# Reading a minibinder's interface with a pRiA4b Orf3-like protein

The starting design is a 94-residue minibinder directed at a plasmid pRiA4b Orf3-like domain-containing protein from Streptosporangiaceae.

Target sequence: MDTIHQLKVSLRGVQPVVWRRVHVASTANLWELHCIIQAAMGWENIHLHVFVKDWIEYGDNAKSGYDVTLARLLPKAGARLAYRYDFGDRWDHDIEVEKIHRPAKNVAYPRCSAGGRACPPEDSGGRALSGSAACP

Starting binder sequence: SNEINMFILMLPEKVKDEDIKPDKVKSVILENKKDGSVKVTLEYKDGSKQIITLKNKGFIYFPNPSIIKIENPIKSIRVRKIGGFVPIVVTLYN

A model of the two together, with the target as the first chain:
Amino acid sequence: MDTIHQLKVSLRGVQPVVWRRVHVASTANLWELHCIIQAAMGWENIHLHVFVKDWIEYGDNAKSGYDVTLARLLPKAGARLAYRYDFGDRWDHDIEVEKIHRPAKNVAYPRCSAGGRACPPEDSGGRALSGSAACP
Amino acid sequence: SNEINMFILMLPEKVKDEDIKPDKVKSVILENKKDGSVKVTLEYKDGSKQIITLKNKGFIYFPNPSIIKIENPIKSIRVRKIGGFVPIVVTLYN
């Protein structure tokens, strides 16, 4: 059965909260999720990343994310996943599965359906801003 | 509240981002091919077309229908580079 993970990705420690709601095929692996988050945030993958679930790390300098799907790692609504981008400046994110739903008619995935605030520019060192060319 | 209508088309690195003219794109057409590939057509405002075939369909998923047209009102199209990929981020007005 084809399913879609609806994920809320929230940037930790930044106020007002920067967040995005993304819809991703449940068969996506963690490398694909990383790339989708990068695109949704307006970033270009110029730093290392890691996902963390149940004390296990996946990504750079860690276990491979290619072998782990959203369906396997995050099987139910309410499941959570941590995501760190940039080990020096530590952009930490909380990822929550809001629901797992069927694909809508006439909709391609991945997509982003909601979000708050402009994403920080990738080279900002953890502080906001400038941003005219901010994420939508 | 904070509605966004954004599609993320994860193109492989072999696609040259400089060959895409995002401000001149009128519509984007996505088609599932029988061989499992995805055909992406950028239709430009002057009537010309650019066709990109994606062998790795796992980055673009739509089980029904076999063809989707993303057209007006397109708010913006942005082309990014993400180590090994060239995402096209298509944002629509709500």

The binder's first strand pairs through backbone hydrogen bonds with the target's stretch from Pro110 to Ser113. Binder Ile8, Met10, Ile82 and Phe85 lie against a target helix running from Trp31 to Ala40, while binder residues between Tyr61 and Ile68 meet the target loop from Pro103 to Tyr109.

Every structure and binding effect here is a computer prediction, not a measurement. Each candidate carries replacements in the binder and is compared with the working design, the best one so far.

## The first strand and its surroundings

What does Ile8Val do in the binder's first strand?

Result: The candidate underperforms in silico by a wide margin. Valine keeps the backbone hydrogen bond to target Pro110 and the contact with Ala39, but no longer reaches Ala40. Binder Ile4 also loses target Ala114 and Gly115, suggesting that a slightly shorter side chain shifts how the strand sits.

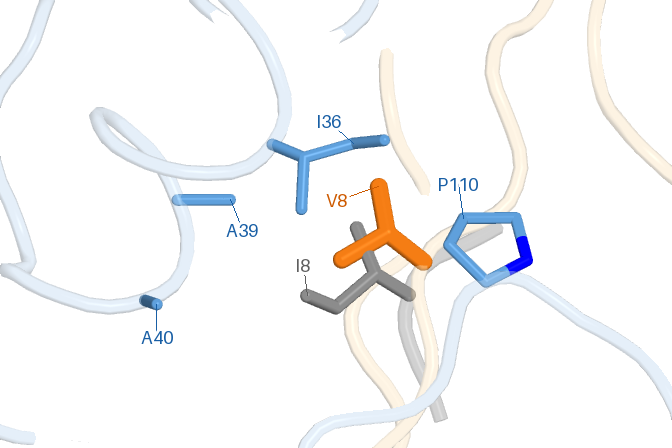
Ile8Val near target Ala39, Ala40 and Pro110, with the old side chain gray, the new one orange and target residues blue. These views use one predicted model apiece and draw its polar contacts as dashes; the description keeps to bonds found in a majority of the models.

How does Phe7Ile fare next door?

Result: It underperforms in silico. Phenylalanine rests on target Ala108 and Arg111, whereas isoleucine only grazes Pro110 and Arg111. A flat ring probably covers this surface better than a compact, branched side chain.

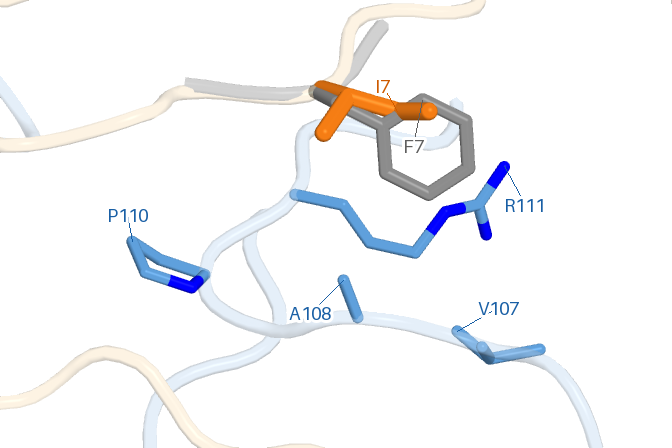
Phe7Ile beside target Ala108, Pro110 and Arg111.

What happens when Asn2Asp is combined with Leu30His?

Result: The pair greatly underperforms in silico, and no reliable binding arrangement emerges. Originally, Asn2 forms a backbone hydrogen bond with target Gly115, and Leu30 brushes target Ala108. Either the added charge or the lost hydrophobic side chain could be responsible.

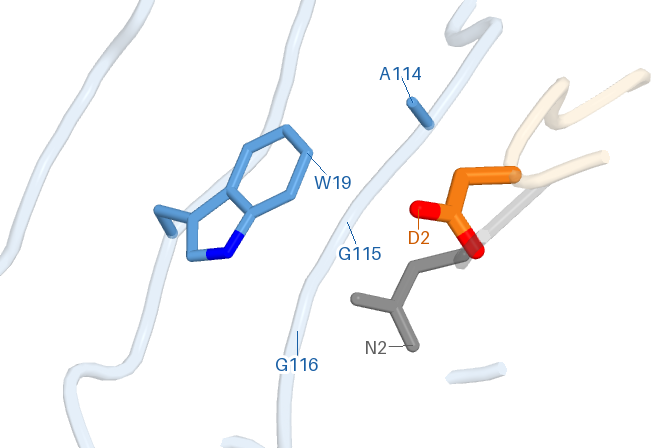
Asn2Asp near target Trp19 and Gly115, overlaid on the working design's pose.

What about Ile8Thr together with Ile68Tyr?

Result: This candidate also falls far behind in silico, with its placement on the target uncertain. Threonine brings a hydroxyl to the position facing nonpolar target Ala39 and Ala40, and tyrosine adds bulk where Ile68 meets target Asn106, Val107 and Ala108. Their effects cannot be separated.

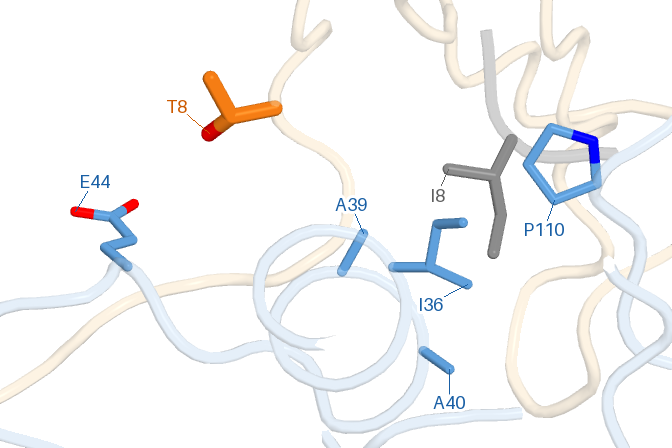
Ile8Thr near target Ala39, Ala40 and Pro110, overlaid on the working design's pose.

## The sixth strand, the central loop and the paired strand

Does Arg78Thr, in the binder's sixth strand, make a difference?

Result: The candidate is about level in silico and is not adopted. Neither side chain holds a steady target contact, which probably explains the tolerance.

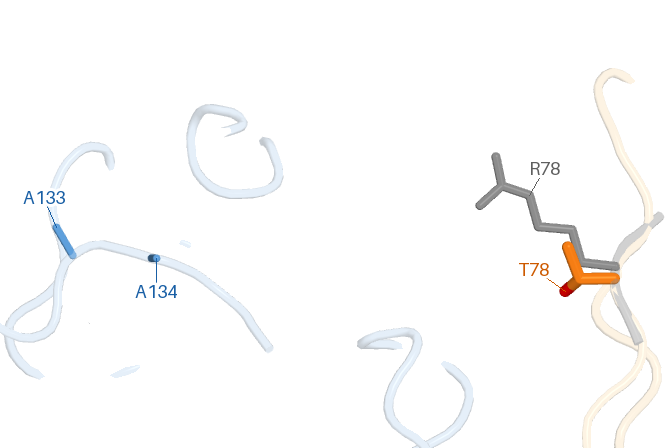
Arg78Thr with target Ala133 and Ala134.

How do Phe59Pro and Asn64Ser affect the binder's central loop?

Result: Together they outperform the working design in silico, and both are carried forward. Phe59 touches target Glu32, while proline reaches Ile36 and Pro110 as well. Serine gives up Asn64's faint contact with target Lys105 and Asn106. Proline's compact, rigid ring may seat the loop better, but neither replacement is tested alone.

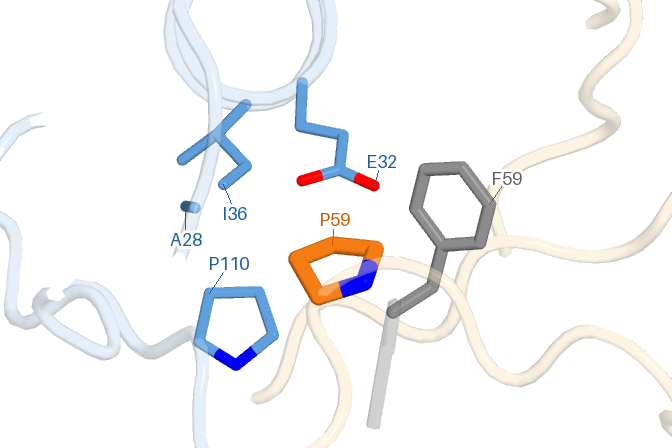
Phe59Pro beside target Glu32, Ile36 and Pro110.

What follows from Ile4Val with Leu30Gln?

Result: The combination underperforms in silico. Ile4 lies against target Cys112 and Ala114, with a backbone hydrogen bond to Ser113. Valine instead touches Arg20 and Gly115 and bonds to Ala114, suggesting that the strand pairing slips. Position 30 still only skims target Ala108, although a polar glutamine could disturb the binder's own packing.

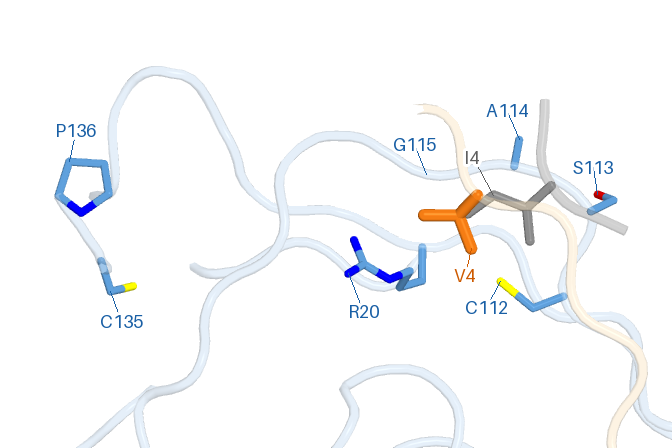
Ile4Val among target Arg20, Cys112, Ser113, Ala114 and Gly115.

Does Ser76Asn matter in the sixth strand?

Result: In silico performance is essentially unchanged, and serine stays. One small polar residue replaces another, and neither engages the target consistently.

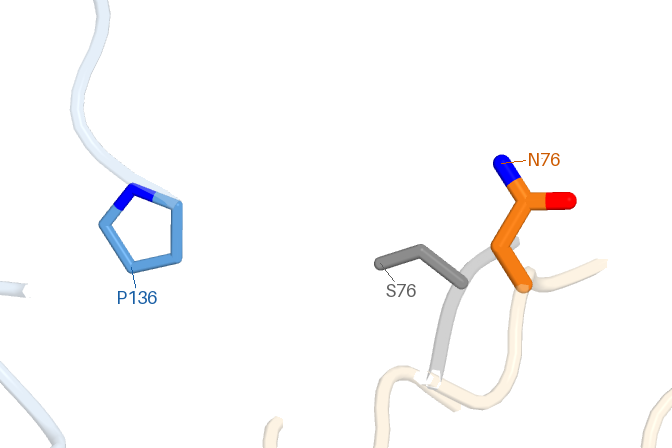
Ser76Asn with target Pro136.

What is the effect of Tyr61Gly plus Ser64Trp in the central loop?

Result: This candidate underperforms in silico. Tyr61 hydrogen-bonds to target Asp2 and nestles against Ala25, Pro103 and Tyr109. Glycine retains only the backbone bond to Tyr109, and Trp64 finds no lasting contact. Losing the ring is the likelier cause, though the pairing leaves that unproven.

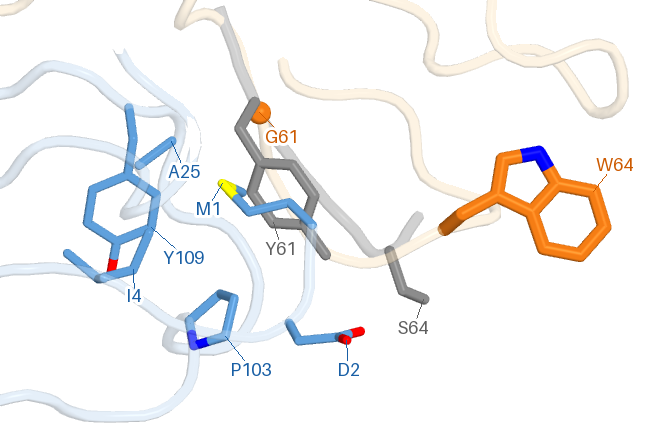
Tyr61Gly and Ser64Trp, with target Asp2, Ala25, Pro103 and Tyr109.

## Contacts with the target's helix and loops

How does Lys81Gly fare in the binder loop facing the helix?

Result: It roughly matches the working design in silico and is set aside. A glancing contact with target Glu44 gives way to an equally faint one with Asn45, so lysine seems to contribute little.

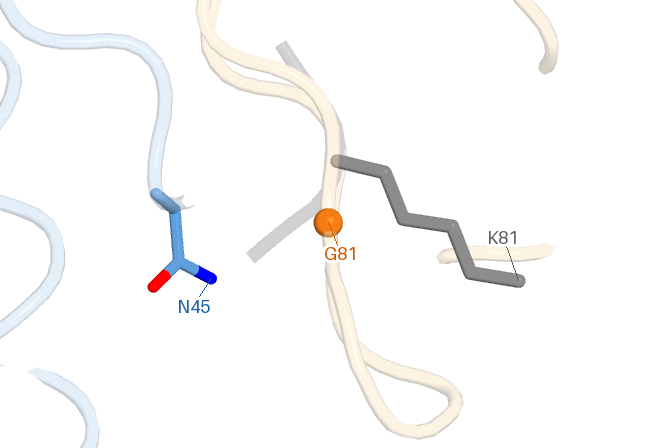
Lys81Gly near target Asn45, with the earlier binder overlaid on the new pose.

What does Ile8Trp with Gly58Asn bring?

Result: The pair underperforms heavily in silico. Tryptophan keeps isoleucine's contacts with target Ala39 and Pro110 and adds Ile36, Ala40, Arg111 and Cys112. However, the binder's Asn2, Phe7 and Pro59 lose target Trp19, Tyr109 and Ile36, respectively. The large ring may wedge the surfaces apart. Asn58 remains marginal to target Glu32, but removing a flexible glycine could also strain the loop.

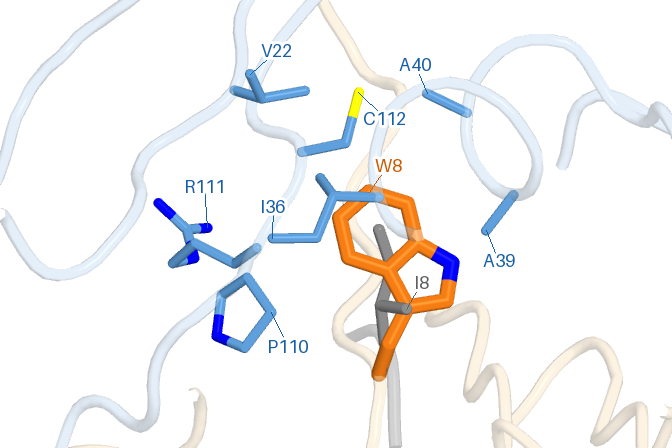
Ile8Trp among target Ile36, Ala39, Ala40, Pro110, Arg111 and Cys112.

How does the binder's fifth strand respond to Ile68Val?

Result: The candidate comes out about even in silico, so isoleucine remains. Valine keeps target Asn106 but loses Val107 and Ala108. Those contacts may be minor, or a new hydrogen bond from binder Arg80 to the backbone of target Gly42 may compensate.

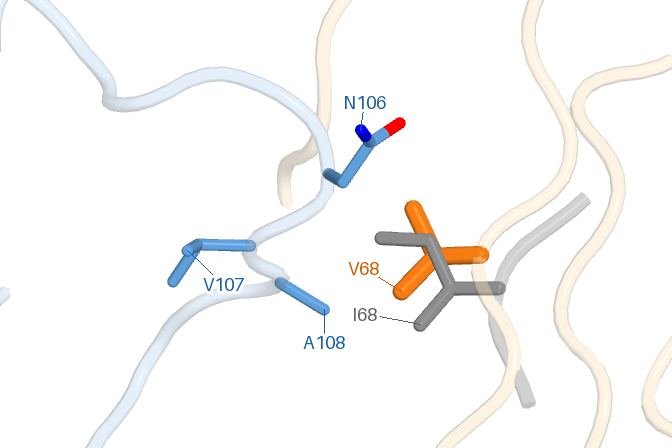
Ile68Val beside target Asn106, Val107 and Ala108.

What does Tyr61Trp do in the central loop?

Result: There is no clear change in silico, and tyrosine is retained. Tryptophan loses the hydrogen bond to target Asp2 but rests against it, keeping Ala25, Pro103 and the backbone bond to Tyr109. Aromatic coverage appears to matter more than the hydroxyl.

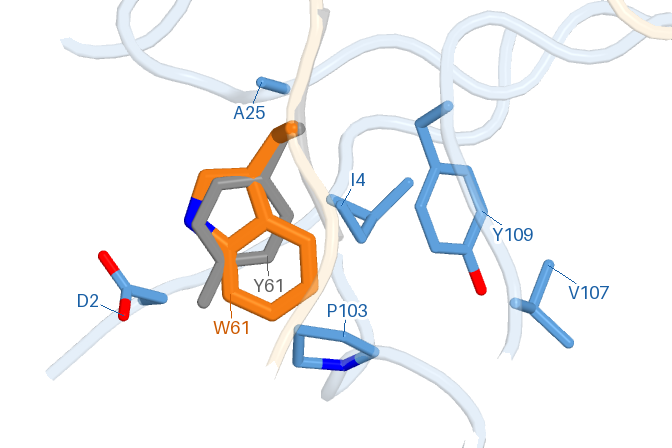
Tyr61Trp among target Asp2, Ala25, Pro103 and Tyr109.

What happens with Arg80Leu in the helix-facing loop?

Result: The replacement outperforms in silico and joins the working design. Arginine's salt bridge with target Glu44 gives way to leucine packing against Ala39. Binder Ile8 also regains target Ala40, though it stops packing on Pro110, which binder Met10 now reaches. Covering nonpolar surface plausibly pays more here than a charge pair, which must compete with water.

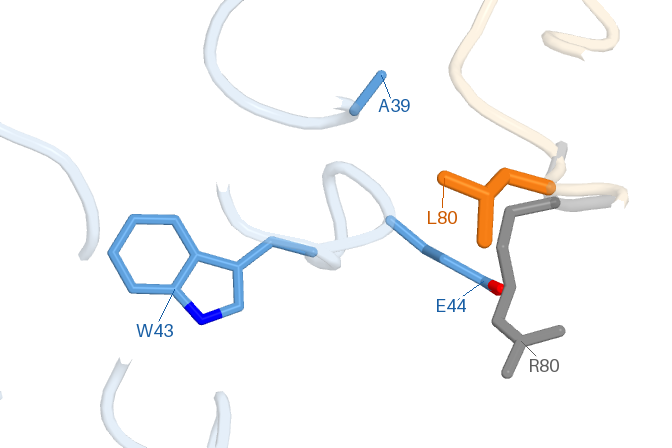
Arg80Leu near target Ala39, Trp43 and Glu44.

## The paired strand and nearby binder residues

How does Phe7Tyr fare in the first strand?

Result: This candidate outperforms in silico and becomes the working design. The ring stays on target Ala108 but loses Tyr109, and the added hydroxyl shows no hydrogen bond to the target. The contacts do not explain the gain.

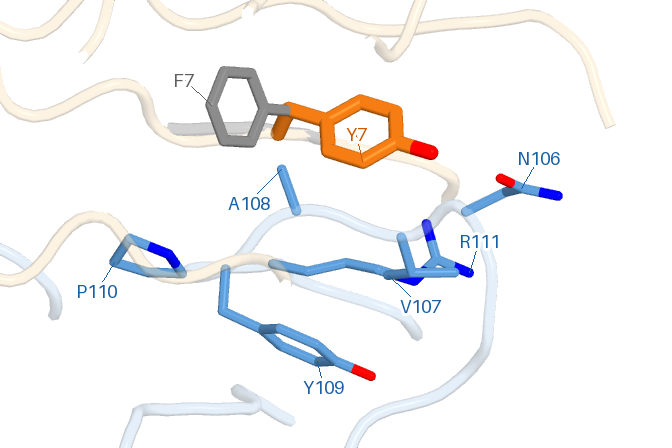
Phe7Tyr beside target Ala108, Tyr109 and Arg111.

What about Ile4Leu along the same strand?

Result: The two designs are comparable in silico, and isoleucine stays. Leucine loses target Cys112 but preserves the packing on Ala114 and the backbone bond to Ser113. A side chain of equal size seems sufficient to hold the pairing.

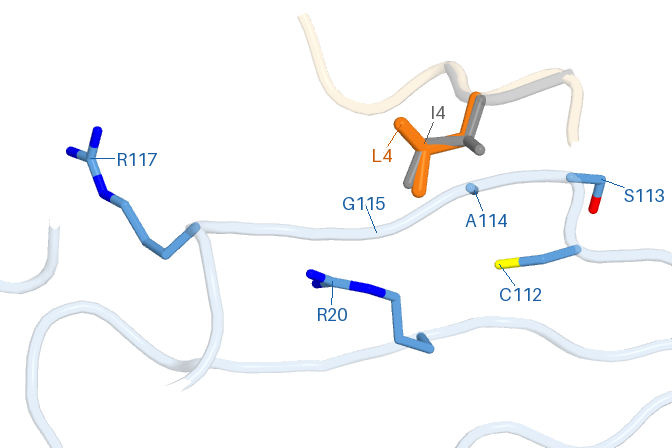
Ile4Leu beside target Cys112, Ser113 and Ala114.

What comes of combining Tyr61Trp with Phe85Tyr?

Result: The pair is about on par in silico and is not carried forward. Trp61 again trades the hydrogen bond to target Asp2 for packing that includes Ala25. Tyr85, in the binder's seventh strand, keeps target Cys35 but loses Glu32. Both positions appear to tolerate an alternative ring.

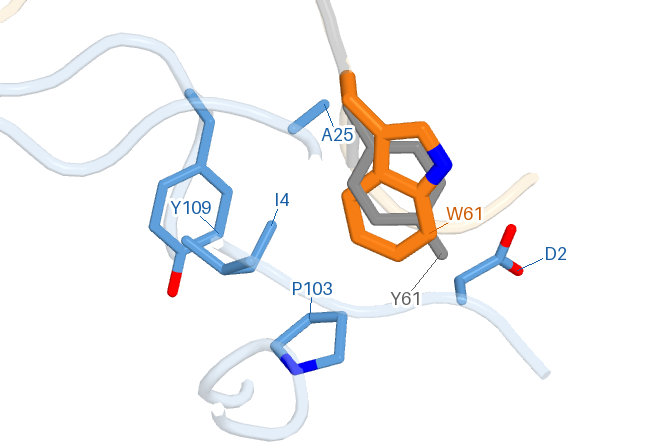
Tyr61Trp near target Asp2, Ala25, Pro103 and Tyr109.

How does Ile60Tyr affect the central loop?

Result: In silico, the candidate underperforms by a large margin. Isoleucine only brushes target Tyr109 and Pro110, and tyrosine makes no stable contact. So small a loss hardly explains the drop, although the larger ring might distort the loop between binder Pro59 and Tyr61.

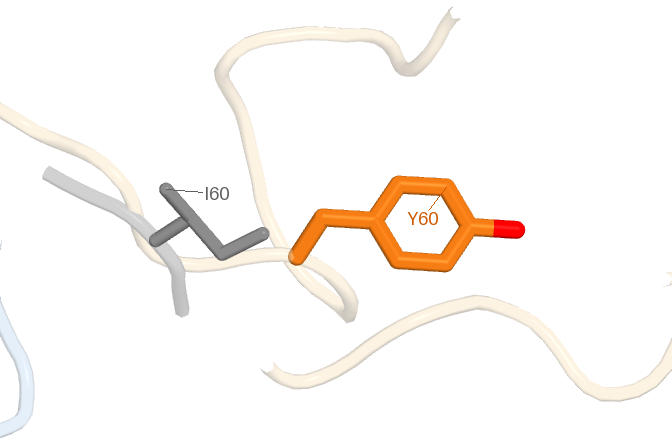
Ile60Tyr, with the earlier binder overlaid on the new pose and no target residue close enough to show.

## The complete interface

The best design overall carries Phe7Tyr, Phe59Pro, Asn64Ser and Arg80Leu. It far outperforms the starting design in silico, and its interface is predicted with confidence.

Final binder sequence: SNEINMYILMLPEKVKDEDIKPDKVKSVILENKKDGSVKVTLEYKDGSKQIITLKNKGPIYFPSPSIIKIENPIKSIRVLKIGGFVPIVVTLYN

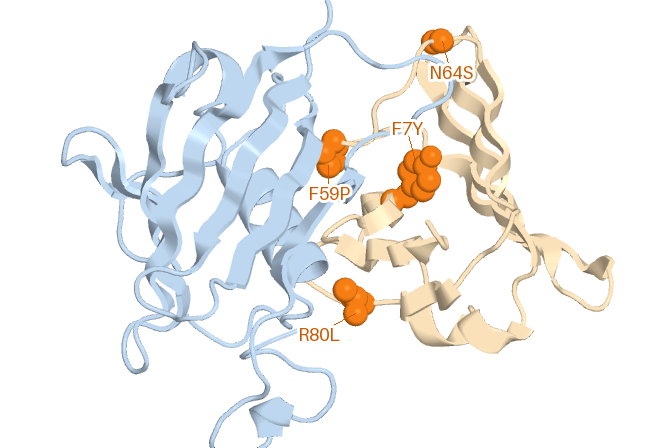
The final complex, with the target pale blue, the binder pale orange and side chains that differ from the start as orange spheres.

The predictions favor a binder whose first strand stays paired with target Pro110 through Ser113. Along that strand, they favor isoleucine or leucine at position 4, an aromatic ring at 7, preferably tyrosine, and isoleucine at 8. Valine at 8 is very costly, and the candidates with threonine or tryptophan there also fare far worse, although each carries another replacement.

Against the target helix, the predictions favor nonpolar packing: binder Leu80 on target Ala39, supported by binder Met10 and Ile82, which were never varied, and by phenylalanine or tyrosine at 85. In the central loop, they favor Pro59 together with Ser64, isoleucine at 60, and tyrosine or tryptophan at 61 to cover target Pro103 and Tyr109. Binder positions 76, 78 and 81 tolerate the replacements tried, and 68 accepts valine.

The clearest things to avoid are shortening binder Ile8, putting isoleucine at 7 and putting tyrosine at 60. Evidence from paired replacements also counsels caution about shortening Ile4, removing the ring at 61 or making Leu30 polar.